The target is a bacterial cyclophilin-like domain-containing protein: MDIRFIFDDKTVSATLENNEITRDFIEQLPLTFALEDYAQTEKIAYLPRKLITTNAPKGSKGMRGDISYYAPWGNLVVFYKDFGFANGLIHLGEINEGLERFTRGGNLTVTIEVAE

The starting binder is an antibody Fv: VH: QVQLVQSGAEVKKPGASVKVSCKASGYTFKYVTISWVRQAPGQGIEWMGWIFIPSGNTNYAQKVQGRVTMTTDRSTSTAYMDLRSLRSDDTAVYYCARWVDPRQFKLSPEEYDVVWGQGTTVTVSS VL: DVVMTQSPLSLPVTLGQPASISCRSSQSLVDEGGNIYLNWFQQRPGQSPRRLIYKGSNRASGVPDRFSGSGSGTDFTLKISRVEAEDVGFYYCMQDMWDYYTFGGGTKVEIK

The two are predicted to dock like this:
Amino acid sequence: MDIRFIFDDKTVSATLENNEITRDFIEQLPLTFALEDYAQTEKIAYLPRKLITTNAPKGSKGMRGDISYYAPWGNLVVFYKDFGFANGLIHLGEINEGLERFTRGGNLTVTIEVAE
Amino acid sequence: QVQLVQSGAEVKKPGASVKVSCKASGYTFKYVTISWVRQAPGQGIEWMGWIFIPSGNTNYAQKVQGRVTMTTDRSTSTAYMDLRSLRSDDTAVYYCARWVDPRQFKLSPEEYDVVWGQGTTVTVSS
Amino acid sequence: DVVMTQSPLSLPVTLGQPASISCRSSQSLVDEGGNIYLNWFQQRPGQSPRRLIYKGSNRASGVPDRFSGSGSGTDFTLKISRVEAEDVGFYYCMQDMWDYYTFGGGTKVEIK
Repeated sequence: MDIRFIFDDKTVSATLENNEITRDFIEQLPLTFALEDYAQTEKIAYLPRKLITTNAPKGSKGMRGDISYYAPWGNLVVFYKDFGFANGLIHLGEINEGLERFTRGGNLTVTIEVAE
Repeated sequence: QVQLVQSGAEVKKPGASVKVSCKASGYTFKYVTISWVRQAPGQGIEWMGWIFIPSGNTNYAQKVQGRVTMTTDRSTSTAYMDLRSLRSDDTAVYYCARWVDPRQFKLSPEEYDVVWGQGTTVTVSS
Repeated sequence: DVVMTQSPLSLPVTLGQPASISCRSSQSLVDEGGNIYLNWFQQRPGQSPRRLIYKGSNRASGVPDRFSGSGSGTDFTLKISRVEAEDVGFYYCMQDMWDYYTFGGGTKVEIK
């Protein structure tokens, strides 16, 4: 399943896994928010509705380029550096190209939508 | 120097509700939870739930699920724990605590410290 | 849900001597990345709890180096190398590995 991150100057494509959780995420799109920097490793934003995680693995590894959901906080995350393993971290997919757009400082206004 | 100051002692009858407040002062680190625990007289510590401050996301202990609501008011830096349908075995000292999520890295020891409120005694008796 | 079992429940100690408290969890508190989710708390008489140890072995701010935590998997130990009078009180292990927290039943440390 393909999505895109639309910034003011660039569009970045991403590919999601095809499962119950990613379909639940897709149902909330399009979404516009300010991605905020966390720990100089990732950009995050809180979803307006928590994802259904009943059948998700207990945790996963967060690696550079990954798109994940952190269930305890209720946020989408895009890793631009390797993080490591965390319980409650659920892999959704990955950025295809243009990951560097996420490394800019400060908040990043973005619209996320289904790609056609 | 974060401090958590809780509301005063409460005496309630069975079937009533209690709402305990927990006001933070000093600097507040953004990515924290407020956890609530209780300690019945002569007993150990029992976790009741937490609220993640930035998103308001909560999780409650099974024993109190359905009877507890945890909320925040960011304008006053105050967290609340509302426990309904009180029973005599809800008699305890209730504590709030500022908790840092264990996935957070690169924090100094001080930033990882758990900060506790002073406790609020709730007595439920007929 | 995970069960946390402490031993002993009561620990009379002599000033200046070592003390050791055990905690066992019903499930591993170590994730696939090797992170440890075991904490130790102290509660002196009439006071709020205070964290002594986080992530299995790290001392919290201001905690004397006579306190040490060790262990992995399901078995953990808090050691006090030389007990002082101010160490009287209750000690609790606690897990924060999942979206719920669990405290052990506690160990009362008292001076003989």

Heavy- and light-chain residues carry the prefixes H: and L:, target residues have none, and numbering runs sequentially along each chain. All structures and binding effects described here are computed, not measured.

The site is rich in aromatic residues. Target Y38, Y46 and Y70 lie on strands and, with the loop residues P72 and W73, meet the heavy-chain CDRs. E36 and E42 form salt bridges with H:K30 and H:R103, respectively. CDR-H3 also covers F83, while the light chain reaches F85 and N87. Each variant is compared with the working design, meaning the best so far.

## Variant 1: H:31, H:52 and H:55

With H:Y31→F/H:F52→L/H:S55→V, predicted affinity is far lower, so the starting Fv stays. In CDR-H1, H:Y31 hydrogen-bonds to E36 and lies against Y38 and W73. Phenylalanine lacks the hydroxyl for that bond and settles against E36, Y38, I44 and Y46. In CDR-H2, H:L52 still contacts Y46 and W73, but H:V55 gives up serine's hydrogen bond to the W73 backbone. The missing hydroxyls and the missing ring at H:52 could all contribute.

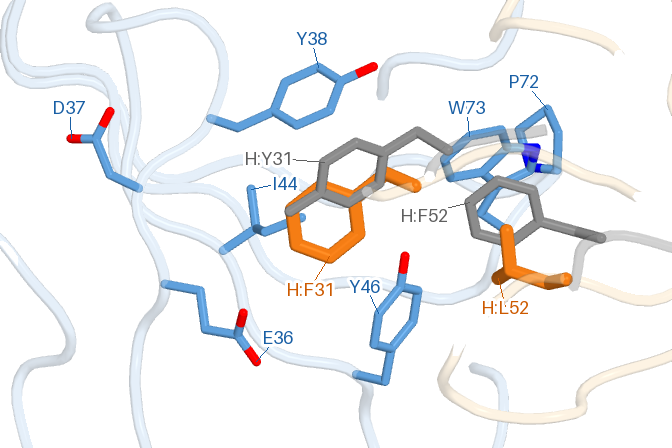
H:Y31→F and H:F52→L near E36, Y38, Y46 and W73, with old side chains gray, new ones orange and target residues blue. The close-ups each come from a single predicted structure, whose polar contacts are dashed; the text follows the consensus of the predictions, so the two can differ.

## Variant 2: H:53

H:I53→P ranks better and enters the working design. Neither side chain at this CDR-H2 position holds a steady contact with the target, and the light chain loses its hydrogen bonds to F85 and N87, so the contacts don't explain the gain. Proline restricts the backbone and might steady the loop that presents H:F52 and H:P54.

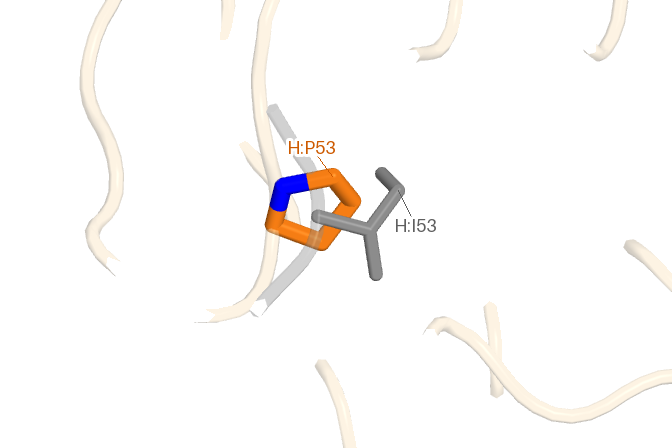
H:I53→P, with no target residue near enough to draw.

## Variant 3: H:31, H:52 and H:55

H:Y31→K/H:F52→W/H:S55→W is strongly disfavored by the calculation and is dropped. No reliable bound arrangement emerges, so the new contacts are unknown. The original residues fit against E36, Y38, Y46 and W73. Bulky tryptophans may overcrowd that patch, and lysine offers no ring to replace the tyrosine's, but the effects can't be separated.

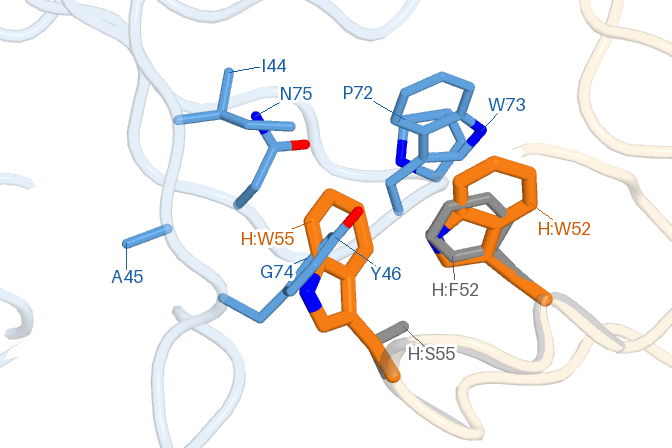
H:S55→W and H:F52→W laid onto the earlier design's pose, near Y46, P72 and W73.

## Variant 4: H:105

H:F105→K leaves predicted affinity about the same, and the working design is unchanged. The CDR-H3 phenylalanine only grazes F83, whereas lysine lies against it and hydrogen-bonds to its backbone. H:T58 also gains a bond to K50, and L:M97 recovers its bond to N87. These added contacts bring no clear advantage.

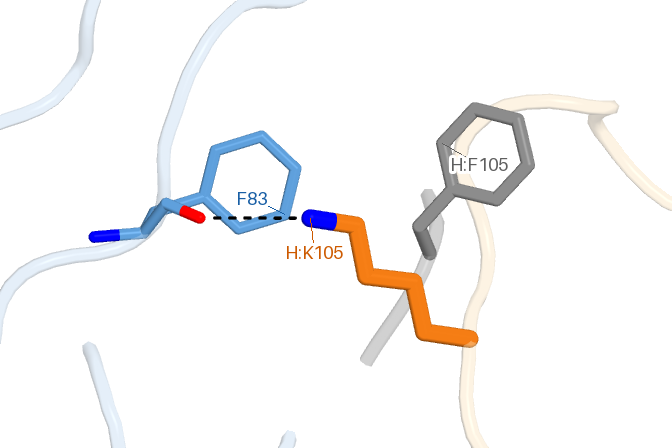
H:F105→K beside target F83.

## Variant 5: H:31

Predicted affinity falls with H:Y31→G, so tyrosine stays. Glycine makes no lasting target contact, giving up both the E36 hydrogen bond and the packing against Y38 and W73. This single mutation shows that the tyrosine matters in the model, probably because it serves a carboxylate and neighboring rings at once.

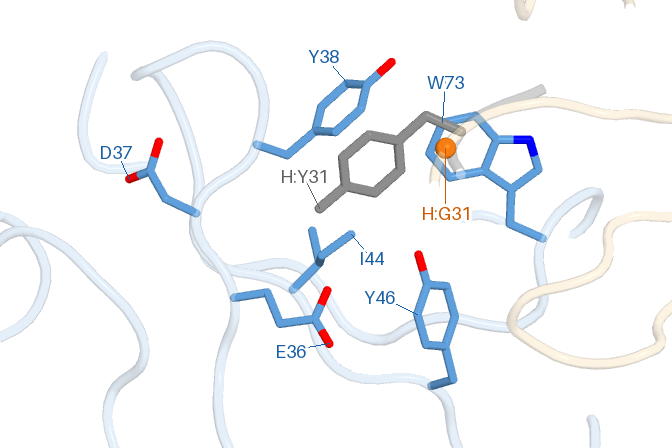
H:Y31→G with E36, Y38 and W73 nearby.

## Variant 6: H:31, H:54 and H:105

H:Y31→E/H:P54→N/H:F105→Y ranks far worse and is discarded. The modelled complex is too uncertain to read contacts from. Glutamate would put a negative charge where tyrosine bonded to the acidic E36, and asparagine replaces a proline that rested on Y46. Either seems a likelier cause than the change at H:105, which only skimmed F83, though none is isolated here.

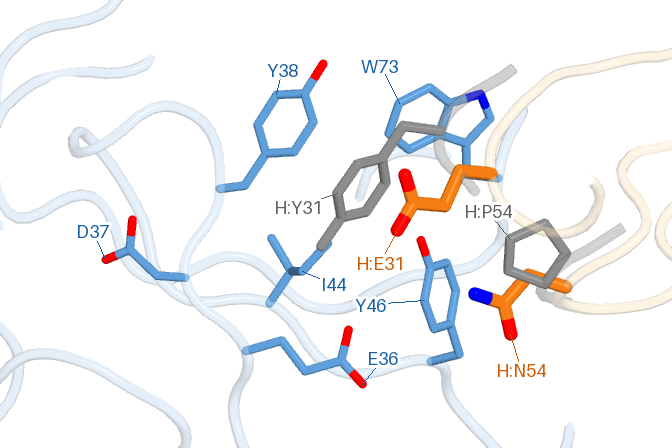
H:Y31→E and H:P54→N near E36, Y38, Y46 and W73.

## Variant 7: H:57

After H:N57→V, predicted affinity is essentially unchanged, and asparagine is retained. In CDR-H2 it contacts K50 and hydrogen-bonds to the backbone of A71 and P72. Valine merely brushes the loop from A71 to G74. Those bonds may be worth little overall, as often happens when water can satisfy the same groups.

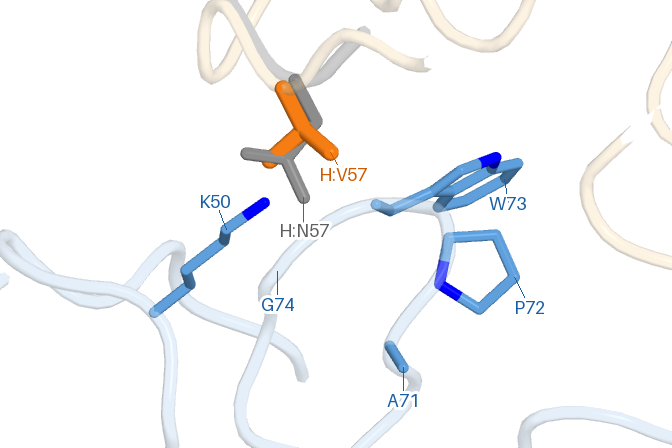
H:N57→V beside K50 and the A71–G74 loop.

## Variant 8: H:52

Predicted affinity decreases sharply with H:F52→M, which is not kept. Methionine touches Y46 and W73 just as phenylalanine does, but the surroundings shift. H:W50 leaves P72, H:N57 trades its bond to the P72 backbone for one to W73, and H:D101 stops packing against Y70. A flat, rigid ring probably seats this region in a way that a flexible chain cannot.

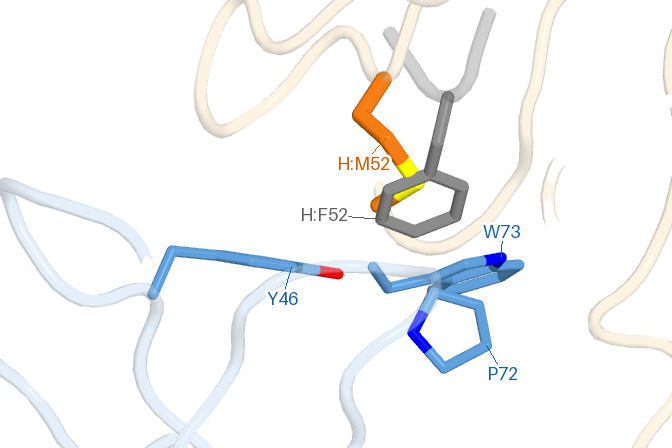
H:F52→M with Y46, P72 and W73.

## Variant 9: H:54, H:106 and L:99

For H:P54→A/H:K106→H/L:D99→E, predicted affinity is much lower, and the working design stands. Alanine keeps the Y46 contact, H:106 moves from the fringe of D82 and F83 to that of A39, and L:E99 in CDR-L3 newly reaches P72. Elsewhere, H:Y31 no longer packs against Y38 and W73, nor H:Q104 against Y38. That loosening may explain the drop, although it can't be traced to one mutation.

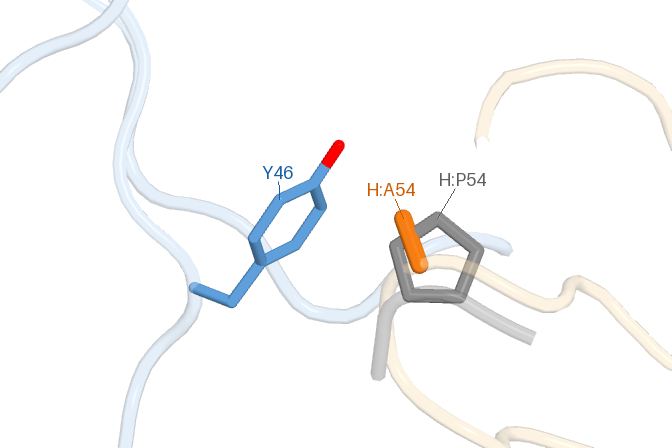
H:P54→A next to Y46.

## Variant 10: H:101, H:106 and H:107

H:D101→L/H:K106→S/H:L107→I ranks about level with the working design and is not adopted. The aspartate packs against and hydrogen-bonds to both Y70 and W73, while leucine keeps only the W73 packing. The other CDR-H3 mutations remove faint contacts with D82, F83 and Y38. Leucine is cheaper to take out of water than a carboxylate, which may offset the lost bonds.

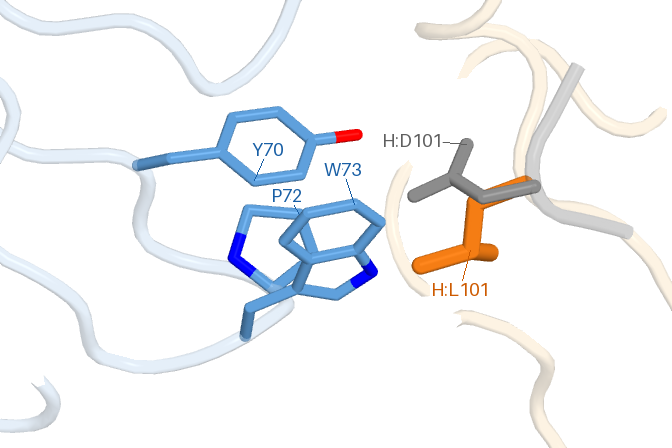
H:D101→L near Y70, P72 and W73.

## Variant 11: H:57, L:32 and L:35

The calculation strongly disfavors H:N57→F/L:E32→D/L:N35→I, and the set is dropped. Phenylalanine replaces the bonds to the A71 and P72 backbone with packing against R49, K50, W73 and G74. In CDR-L1, L:D32 stays on F85, while L:I35 loses a marginal contact with it. Since valine at H:57 shed the same bonds with little effect, the ring's bulk or the light-chain mutations are the likelier causes.

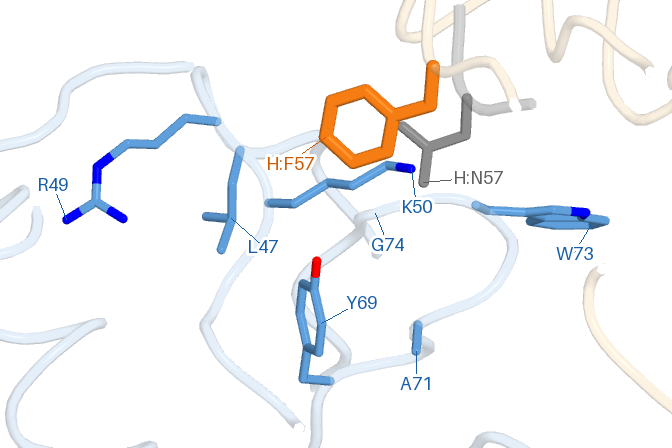
H:N57→F among R49, K50, W73 and G74.

## Variant 12: H:105, L:98 and L:99

Predicted affinity rises with H:F105→K/L:W98→L/L:D99→L, and all three are carried forward. Lysine again lies against F83 and bonds to its backbone. L:L98 stays at the edge of N87, as tryptophan did, and L:L99 meets P72, where aspartate had no steady contact. The lysine alone was neutral, which points to the CDR-L3 pair or its combination with lysine. Leucine against the nonpolar proline ring is a plausible contributor.

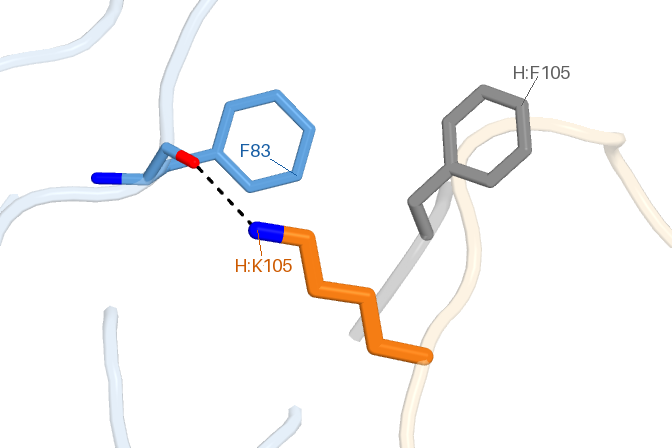
H:F105→K and target F83.

## Variant 13: H:103, H:104 and L:33

H:R103→L/H:Q104→I/L:G33→W ranks worse and is set aside. Leucine touches Y70 and N87 but loses arginine's salt bridge to E42 and its F83 contact. Isoleucine exchanges a hydrogen bond to Y38 for broader packing that includes E42, and tryptophan covers K61 and F85. The added nonpolar contact doesn't compensate, possibly because E42 is now covered without a charged partner.

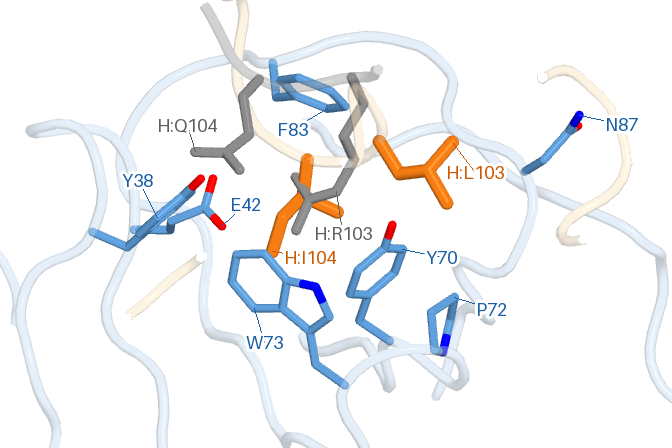
H:R103→L and H:Q104→I near Y38, E42, Y70, W73 and N87.

## Variant 14: H:33

Predicted affinity holds steady with H:T33→S, so the working design stays as it is. Neither residue at this CDR-H1 position engages the target consistently. Removing the methyl group seems to matter little, even though H:N57 loses its contact with K50.

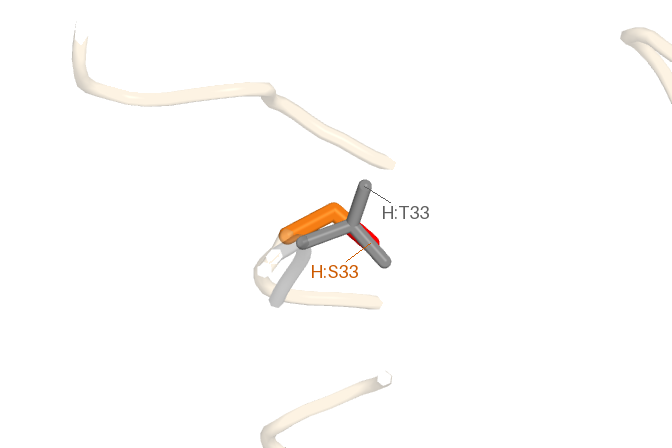
H:T33→S, with no target residue in drawing range.

## Variant 15: H:31, L:32 and L:33

With H:Y31→E/L:E32→Y/L:G33→A, predicted affinity falls steeply, and none is kept. H:E31 still touches Y38 and W73, but the hydrogen bond to E36 disappears, as does the neighboring H:K30 salt bridge. Repulsion between H:E31 and E36 is a reasonable inference and would also fit variant 6. L:Y32 adds K61 to its F85 contact and L:A33 rests on F85, though their own effects are unresolved.

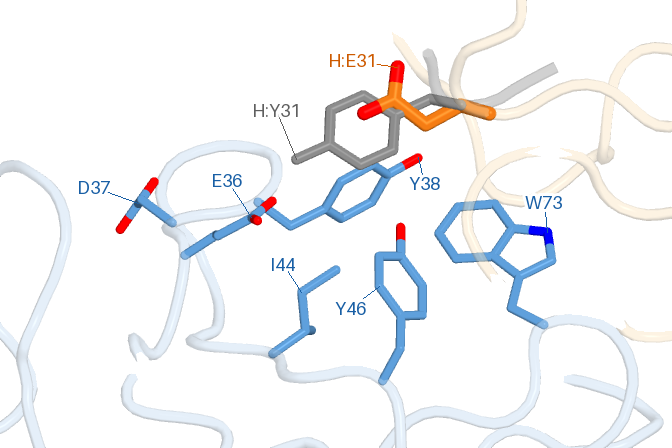
H:Y31→E beside E36, Y38 and W73.

## Variant 16: H:33, H:102 and H:108

H:T33→S/H:P102→H/H:S108→T is favored by the calculation and becomes the working design. None of these positions has a stable target contact before or after. H:R103 gains packing against Y38 and W73, while H:Q104 and L:N35 lose hydrogen bonds. Because H:T33→S alone was neutral, the CDR-H3 mutations are probably involved, perhaps by letting the loop seat its arginine differently.

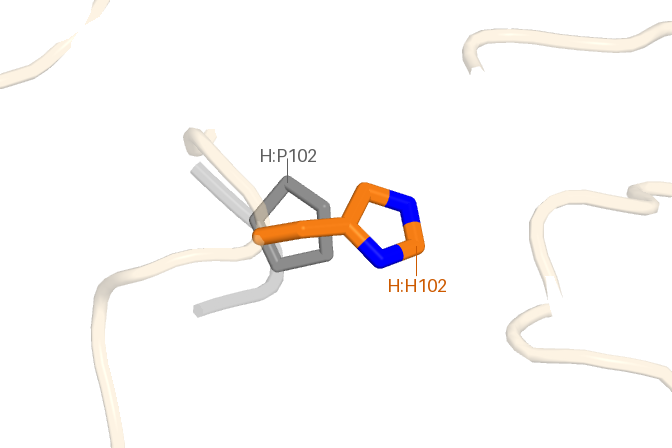
H:P102→H, with no target residue close enough to show.

## Variant 17: H:103

H:R103→K makes little difference to predicted affinity, and arginine remains. Lysine preserves the E42 salt bridge and the contacts with Y70 and F83, but not those with Y38 and W73. Together with variant 13, this suggests that positive charge matters more here than arginine's extra packing. It also casts doubt on that packing as the explanation for variant 16.

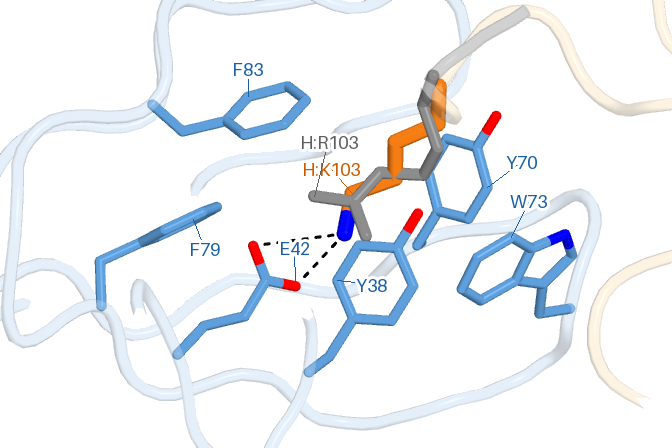
H:R103→K among Y38, E42, Y70, W73 and F83.

## What the predictions favor

The best design overall is variant 16: VH: QVQLVQSGAEVKKPGASVKVSCKASGYTFKYVSISWVRQAPGQGIEWMGWIFPPSGNTNYAQKVQGRVTMTTDRSTSTAYMDLRSLRSDDTAVYYCARWVDHRQKKLTPEEYDVVWGQGTTVTVSS VL: DVVMTQSPLSLPVTLGQPASISCRSSQSLVDEGGNIYLNWFQQRPGQSPRRLIYKGSNRASGVPDRFSGSGSGTDFTLKISRVEAEDVGFYYCMQDMLLYYTFGGGTKVEIK

It carries H:T33→S/H:I53→P/H:P102→H/H:F105→K/H:S108→T/L:W98→L/L:D99→L. Its predicted affinity is far higher than that of the starting Fv, and its interface is modelled with confidence.

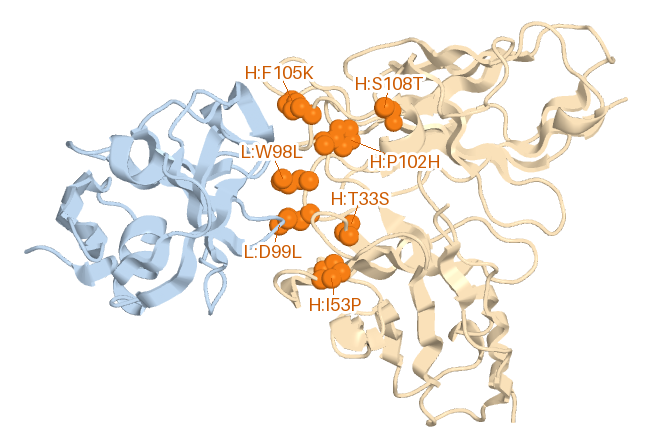
The final complex, with the target pale blue, the binder pale orange and side chains that differ from the start as orange spheres.

The predictions favor an aromatic core against this target's aromatic surface. That means tyrosine at H:31, to bond with E36 while lying against Y38 and W73, and phenylalanine at H:52, against Y46 and W73. Single mutations support both positions. Around them, H:W50 covers P72, and the small H:P54 and H:S55 sit against Y46. Changes at H:54 and H:55 fare badly, although they appear only in combinations.

A positive side chain at H:103, either arginine or lysine, appears to suit E42. H:57 tolerates valine, and H:101 tolerates leucine in the combination tried, despite the lost hydrogen bonds.

The predicted gains come from around this core. Proline at H:53 helps on its own. Lysine at H:105 against F83 is favored together with leucines at L:98 and L:99 against N87 and P72, and so is the non-contacting set of H:S33, H:H102 and H:T108.

The calculation argues against removing the ring at H:31 or H:52. Less certainly, it also disfavors an acid facing E36, added bulk in CDR-H2, and trading the E42 salt bridge for nonpolar packing.